The target is the bacterial potassium binding protein Kbp.

Target sequence: MSLFSFIRDAGEKLFKKPDATATAQAPAPAAAAPSAPAASQRESVDVLNARAGDAIEAYVAQQNLGIQALDVKYDGATETATISGNAPSQEAAEKAVLCCGNVAHVSKVDNRLTVPQAAETAQFHDVAKGDTLSAIAKKYYGDANKYNAIFEANRPMLSHPDKIYPGQKLRIPKLT

Starting nanobody, numbered sequentially rather than by an antibody scheme: EVQLVESGGGLVQAGGSLRLSCVASGIDLDLTKNAWYRQPPGNERDWVATISSFGTRYADSVKGRFTVSRDNAKNTLYLQMNSLEPEDTATYYCWDKYSDIWGQGTLVTVSS

In silico complex, binder last:
């Protein structure tokens, strides 16, 4: 079992369509609850989106990328995760965007992270059936032997250079 | 209407402690994500701590000294501040993510 398989599984587990009963039956505070049931049902979609965003946020935080004031909002109608906060570097910001983009039911990432010094953005590659890191390195760098640069640019999400899967997004760094 | 009201600020000597409170109305705090921010004099607002159903997180500058918590019975968010330093001097604000509402702020001054 690869680290990427775990990350995809964690993303799927973190973002499942929750049962509506949990949000519709939220208990009212004892001191302030004259008609809470109707108001609770009115807010259930917004609460589900906010909880999905908070789950994606917790996943990004676990990668220990050093992002301060990290926040992730999610919109299920557009399948968009909006990520904000203060990243310590462009690389950390790109890895955080990558984490969001590899979560199940996230089709687009709206990147609002700040960085102290802007740098050239990396390219991203969607892994296709039959791809290897060497083949991807040949495509982007003209040199299959440069595959380790791609592997290192995707740690810690990748555990092994041979363990990439179709549908996965990879960060392709610019070589110096 | 969602309202957040901070209290508990004041003057304290370095090494001392304070507990800030943020009383919420119009929203159930245990069903949302909340944060504390602070604005030092003449500076931008800085993140301090976050609490949600997924746990708590802290800025590096306060980790180990500050604790965020919630009391569901009182619908109140707390920030326990220990081992205070002059650099902790700021106006402290609570924030609710789901309503995007801020409180008015409470001033904390830490004397050397």
């Amino acid at each position: 079992m690869s680290l990427f398989s775990f990350i995809r599984d964690a993303g799927e587990k973190l973002f499942k369509k929750p049962d509506a009963t949990a949000t519709a039956q939220a208990p009212a505070p004892a001191a302030a609850a004259p008609s809470a049931p109707a108001a609770s049902q009115r807010e259930s979609v917004d609460v589900l989106n906010a909880r999905a965003g908070d789950a994606i946020e917790a996943y990004v935080a676990q990668q220990n990328l050093g992002i301060q004031a990290l926040d992730v909002k999610y919109d299920g109608a557009t399948e968009t995760a909006t990520i904000s906060g203060n990243a310590p570097s462009q690389e950390a910001a790109e890895k955080a965007v990558l984490c969001c983009g590899n979560v199940a039911h996230v089709s687009k990432v709206d990147n609002r992270l700040t960085v102290p010094q802007a740098a050239e953005t990396a390219q991203f590659h969607d892994v296709a059936k039959g791809d290897t890191l060497s083949a991807i390195a040949k495509k982007y760098y003209g040199d299959a032997n440069k595959y380790n640069a791609i592997f290192e640019a995707n740690r810690p999400m990748l555990s092994h250079p041979d363990k990439i899967y179709p549908g996965q997004k990879l960060r392709i760094p610019k070589l110096t | 209407e969602v309202q957040l009201v901070e209290s508990g600020g004041g003057l304290v000597q370095a090494g001392g402690s304070l507990r800030l409170s943020c009383v919420a109305s119009g929203i159930d705090l245990d069903l949302t994500k909340n944060a504390w921010y602070r604005q030092p004099p003449g500076n931008e607002r800085d993140w301090v701590a976050t609490i949600s159903s997924f746990g708590t997180r802290y800025a590096d500058s306060v980790k180990g000294r500050f604790t965020v918590s919630r009391d569901n019975a009182k619908n109140t968010l707390y920030l326990q501040m220990n081992s205070l330093e002059p650099e902790d001097t700021a106006t402290y604000y609570c924030w609710d993510k789901y309503s995007d509402i801020w409180g008015q702020g409470t001033l904390v001054t830490v004397s050397s």

All structures and changes in binding described here are computed predictions, not measurements.

### Trial 1: K33H and R57Q

The binder's Lys33, in CDR1, packs against the target's Asp54 and forms salt bridges with its Glu57 and Asp71. The binder's Arg57, in CDR2, also pairs with Glu57 and hydrogen-bonds to the target's Leu70 backbone. Replacing both is predicted to diminish binding, and no reliable pose emerges. Losing two positive charges beside an acidic patch is the likely cause, though their shares cannot be separated here.

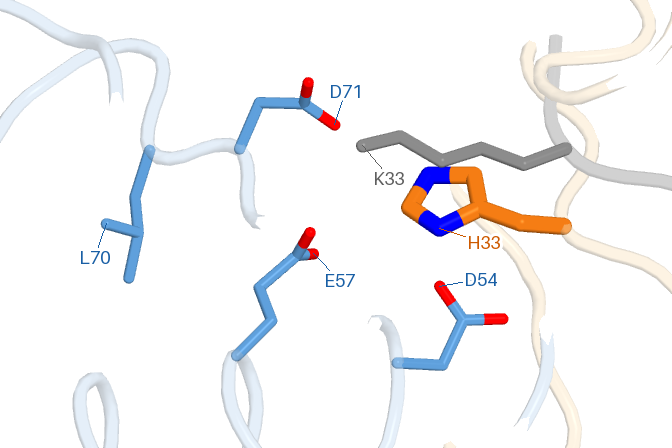
K33H near the target's Asp54, Glu57, Leu70 and Asp71, with the old side chain gray, the new one orange and target residues blue. Only one of the repeated predictions is pictured each time, with dashes for its possible hydrogen bonds; the text follows the consensus of the predictions, so the two can differ.

### Trial 2: K33I and F54Y

Lys33 is replaced again, along with CDR2's Phe54, which rests on the target's helical Asp54, Ala55 and Ala58. This pair is predicted to diminish binding greatly, leaving the placement uncertain. Isoleucine cannot form salt bridges, and tyrosine adds a hydroxyl near a partly nonpolar surface. Either could be responsible.

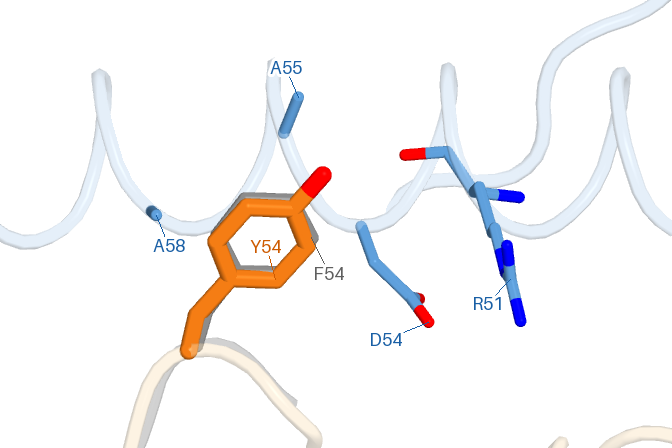
F54Y overlaid on the earlier pose, beside the target's Asp54, Ala55 and Ala58.

### Trial 3: R57Q

This time the binder's Arg57, partner of the target's Glu57 and Leu70, changes alone. The replacement is predicted to diminish binding, with no dependable pose. Glutamine can donate hydrogen bonds but is shorter and neutral, suggesting that arginine's charge or reach matters.

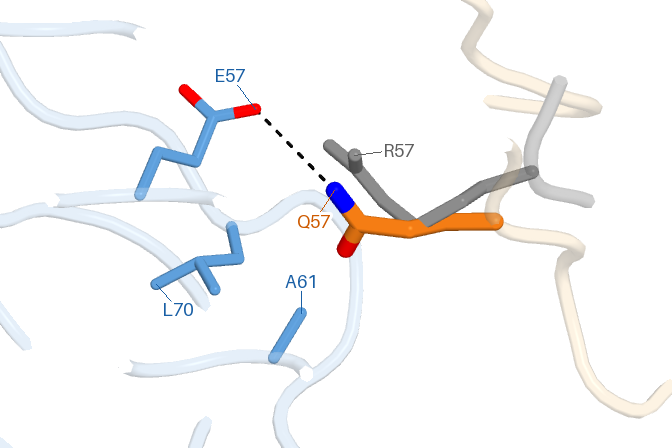
R57Q near the target's Glu57, Ala61 and Leu70.

### Trial 4: D28G and F54S

Asp28 in CDR1 has no steady target contact, while the binder's Phe54 covers the target's Asp54, Ala55 and Ala58. Together the replacements are predicted to diminish binding, and the model cannot settle on a pose. Losing the ring's packing is plausible as a cause, but glycine could also loosen CDR1.

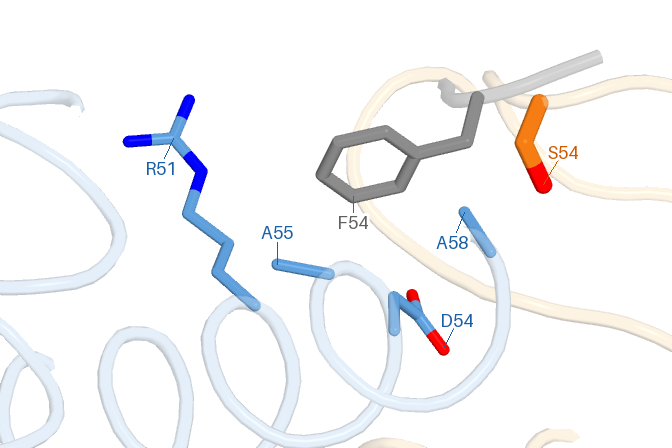
F54S beside the target's Asp54, Ala55 and Ala58.

### Trial 5: R57S

Serine takes the place of the binder's Arg57, which links to the target's Glu57 and Leu70. The change is predicted to diminish binding sharply, without a trustworthy pose. Serine lacks both charge and length, which may explain why it costs more than glutamine.

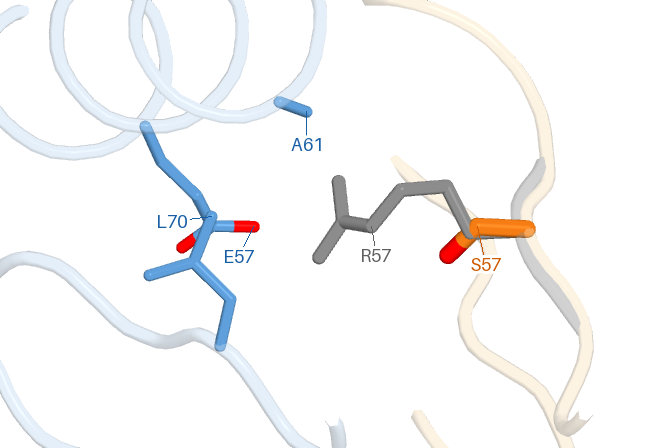
R57S overlaid on the earlier pose, near the target's Glu57, Ala61 and Leu70.

### Trial 6: Y98R

Tyr98 in CDR3 packs against the target's Ala50 and hydrogen-bonds to its Asp54. Arginine here is predicted to boost binding, and this variant becomes the current lead. The contacts do not explain the gain: Arg98 only grazes the target's Val47, and the binder's Lys33 stops packing against Asp54.

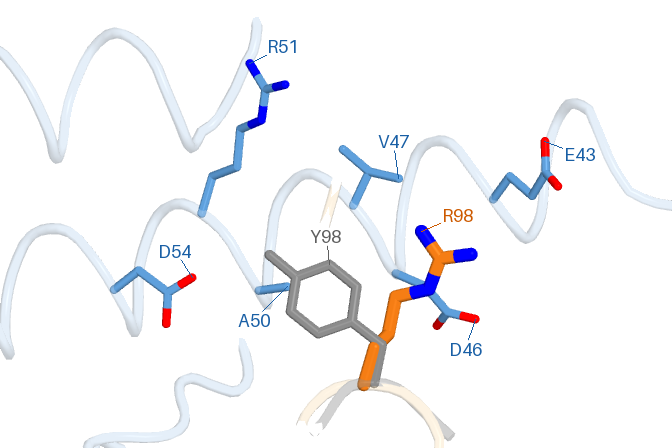
Y98R near the target's Asp46, Val47, Ala50 and Asp54.

### Trial 7: S52L

Ser52 in CDR2 lightly brushes the target's Asp54. Leucine is predicted to diminish binding severely relative to the current lead, and the pose becomes unreliable. A bulky, nonpolar side chain probably fits poorly so close to a carboxylate.

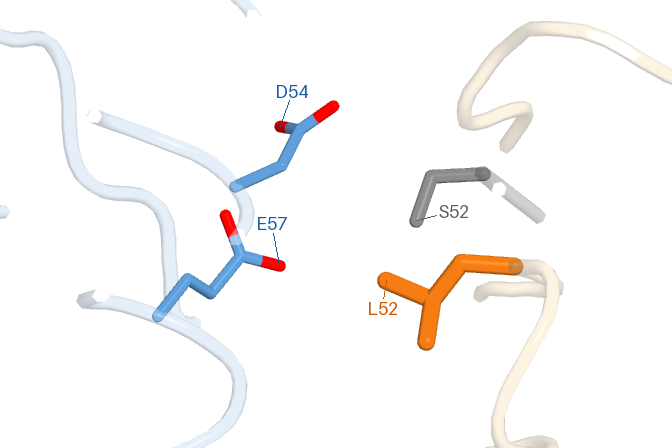
S52L beside the target's Asp54 and Glu57.

### Trial 8: K33Y

In the current lead, the binder's Lys33 forms salt bridges with the target's Glu57 and Asp71 and hydrogen-bonds to its Leu70 backbone. Tyrosine is predicted to diminish binding greatly, with no convincing pose. This isolated replacement suggests that the acidic site needs a slender, positive side chain, consistent with the earlier histidine and isoleucine variants.

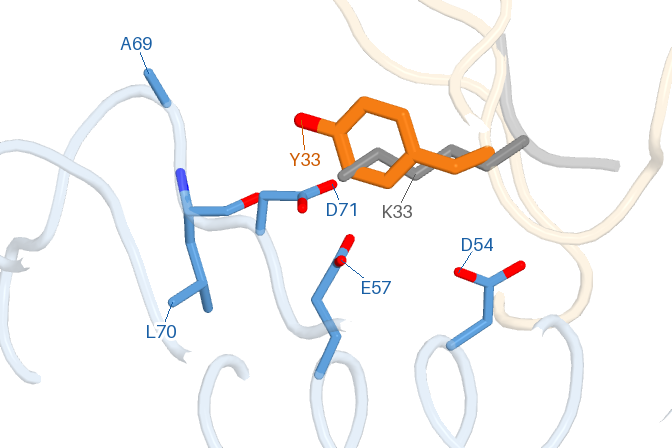
K33Y overlaid on the earlier pose, among the target's Asp54, Glu57, Leu70 and Asp71.

### Trial 9: S53D and K97G

Ser53 in CDR2 makes no lasting target contact. Lys97 in CDR3 forms salt bridges with the target's Asp54, Glu57 and Asp71, packs against its Asp71 and Lys73, and hydrogen-bonds to its Val72 backbone. The pair is predicted to boost binding, so both join Arg98 in the current lead.

The binder's new Asp53 pairs with the target's Arg51, and the Gly97 backbone hydrogen-bonds to the target's Lys73. The binder's Lys33 gains packing and a salt bridge with Asp54, though it loses its Leu70 bond and sits near the like-charged Lys73. Perhaps one lysine suffices for this acidic patch, but neither replacement can be credited alone.

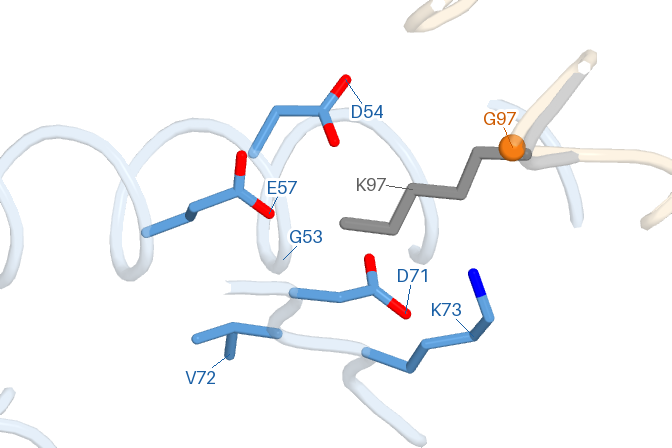
K97G near the target's Asp54, Glu57, Asp71, Val72 and Lys73.

### Trial 10: T32Y

Thr32 in CDR1 makes only slight contact with the target's Asp54. Tyrosine is predicted to diminish binding by a wide margin. The ring packs against the target's Val47 and Ala50, but the binder's Lys33 loses its packing and salt bridge with Asp54, and Gly97 loses its hydrogen bond. The added bulk seems to disturb more than it contributes.

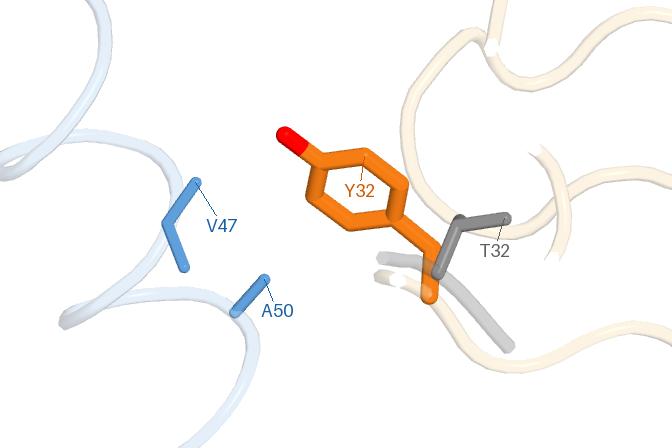
T32Y near the target's Val47 and Ala50, with the old binder overlaid on the new pose.

### Trial 11: G97A

The binder's Gly97 reaches the target's Lys73 through a backbone hydrogen bond. Adding a methyl group is predicted to diminish binding. Ala97 just skims Lys73, and neighboring Arg98 loses the packing it has on the target's Ala50 in the current lead. Glycine may permit a loop shape that alanine disfavors.

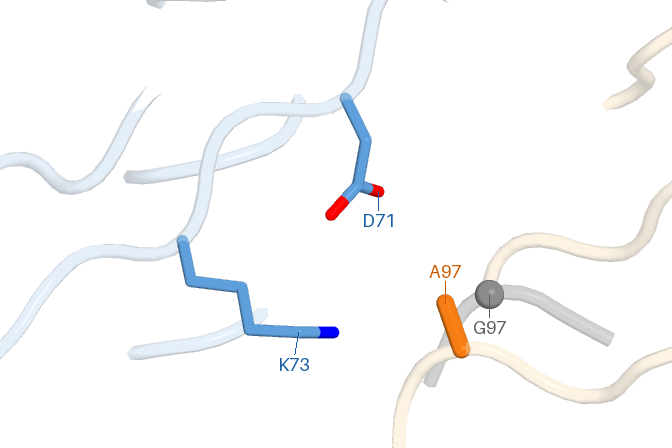
G97A beside the target's Asp71 and Lys73.

### Trial 12: R98L

The binder's Arg98 lies against the target's Ala50. Leucine is predicted to boost binding and enters the current lead, with Asp53 and Gly97 retained. Leu98 packs against the target's Asp46 and Val47, and a compact nonpolar group probably suits this helix surface better. CDR1 gains contacts too: Leu31 packs against the target's Gln41 and makes a backbone hydrogen bond to its Arg51, while Thr32 hydrogen-bonds to its Asp54. The bond from Gly97 to the target's Lys73 disappears, so it seems dispensable.

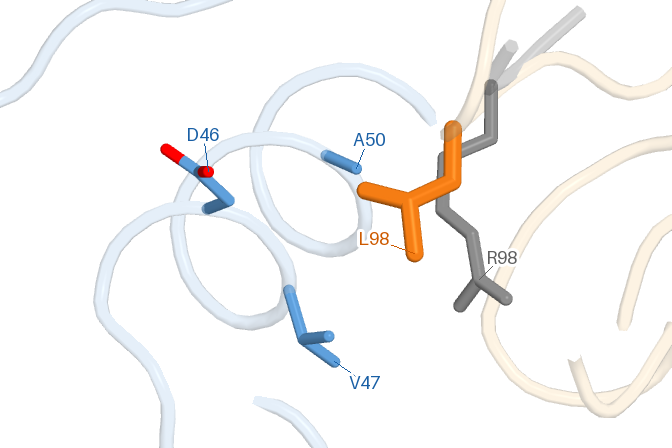
R98L beside the target's Asp46, Val47 and Ala50.

### Trial 13: L31M and K33S

The binder's Leu31 sits against the target's Gln41, Arg42 and Val47, with a backbone bond to Arg51. The binder's Lys33 engages the target's Asp54, Glu57 and Asp71. Replacing both is predicted to diminish binding heavily, and no credible pose remains. Given trial 8, losing lysine could be enough, so methionine's own effect is unknown.

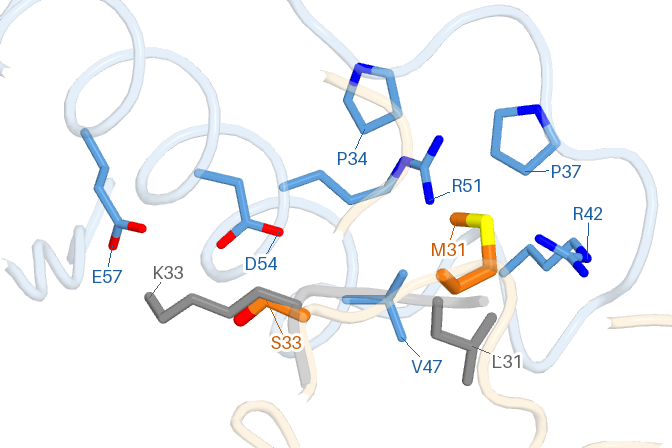
K33S and L31M overlaid on the earlier pose, near the target's Arg42, Val47, Arg51, Asp54 and Glu57.

### Trial 14: R57V

The binder's Arg57 still holds the target's Glu57 and the Leu70 backbone. Valine is predicted to diminish binding greatly. It makes no steady contact, the pose shifts, and the binder's Leu31 comes away from the target's Gln41. As with glutamine and serine, the missing long, charged side chain is the likely reason.

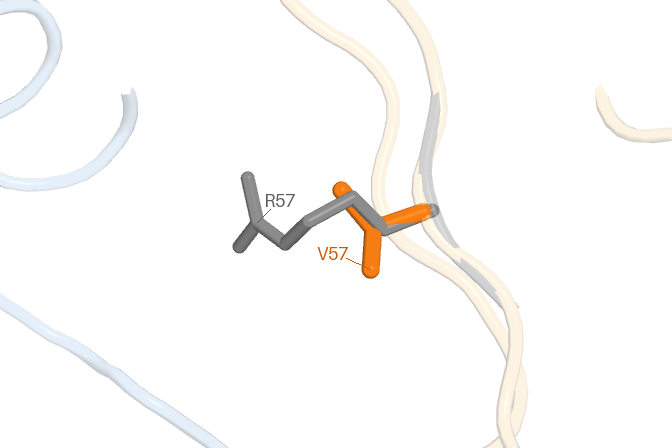
R57V with the old binder overlaid on the new pose, and no target residue close enough to draw.

### Trial 15: L29I and L31Y

In CDR1, Leu29 has no stable target contact, whereas Leu31 packs against the target's Gln41, Arg42 and Val47. These replacements are predicted to diminish binding steeply. Ile29 also stays clear of the target, and Tyr31 only brushes its Val47 and Arg51. The pose moves, breaking the salt bridge from the binder's Asp30 to the target's Arg42 and the hydrogen bonds from Thr32 and Lys33 to the target's Asp54. Tyrosine may be too large, although Ile29 could also reshape the loop.

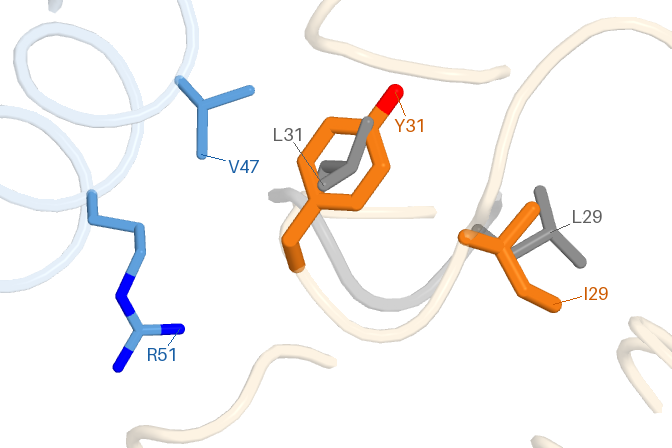
L31Y and L29I, with the target's Val47 and Arg51 and the old binder overlaid on the new pose.

### Trial 16: Y58N

Tyr58 in CDR2 makes glancing contact with the target's Gln68. Asparagine is predicted to leave binding about the same, and the current lead stays. Asn58 has no steady contact, suggesting that the original touch contributes little.

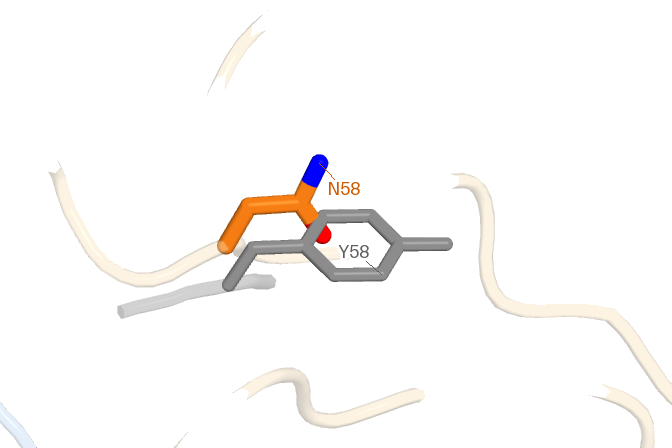
Y58N, with no target residue close enough to draw.

### What the predictions favor

The best design comes from trial 12 and carries S53D, K97G and Y98L. Its interface is modelled with confidence, and it is predicted to bind far better than the starting nanobody.

Final sequence: EVQLVESGGGLVQAGGSLRLSCVASGIDLDLTKNAWYRQPPGNERDWVATISDFGTRYADSVKGRFTVSRDNAKNTLYLQMNSLEPEDTATYYCWDGLSDIWGQGTLVTVSS

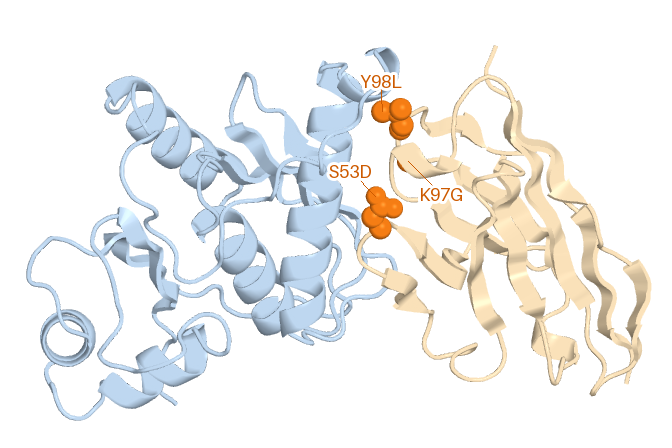
The final complex, with the target pale blue, the binder pale orange and side chains that differ from the start as orange spheres.

The predictions favor long, positive side chains at binder positions 33 and 57: lysine for the target's Glu57 and Asp71, and arginine for its Glu57 and Leu70 backbone. The binder's acidic Asp30 and Asp53 complement the target's Arg42 and Arg51. Nonpolar packing comes from the binder's Leu31 and Leu98 around the target's Val47, and from Phe54 over the target's Ala55 and Ala58. Of these five acidic and nonpolar positions, only 98 is tested alone, and leucine does best there. In the framework, Trp47 packs against the target's Gln68 and Ala69, and Asp60 makes a backbone hydrogen bond to Gln68, though neither is varied.

Small residues are favored at binder positions 32 and 52, and glycine over alanine at 97. The changes to avoid are removing the positive charge at 33 or 57 and adding bulk at 32 or 52, beside the target's Asp54.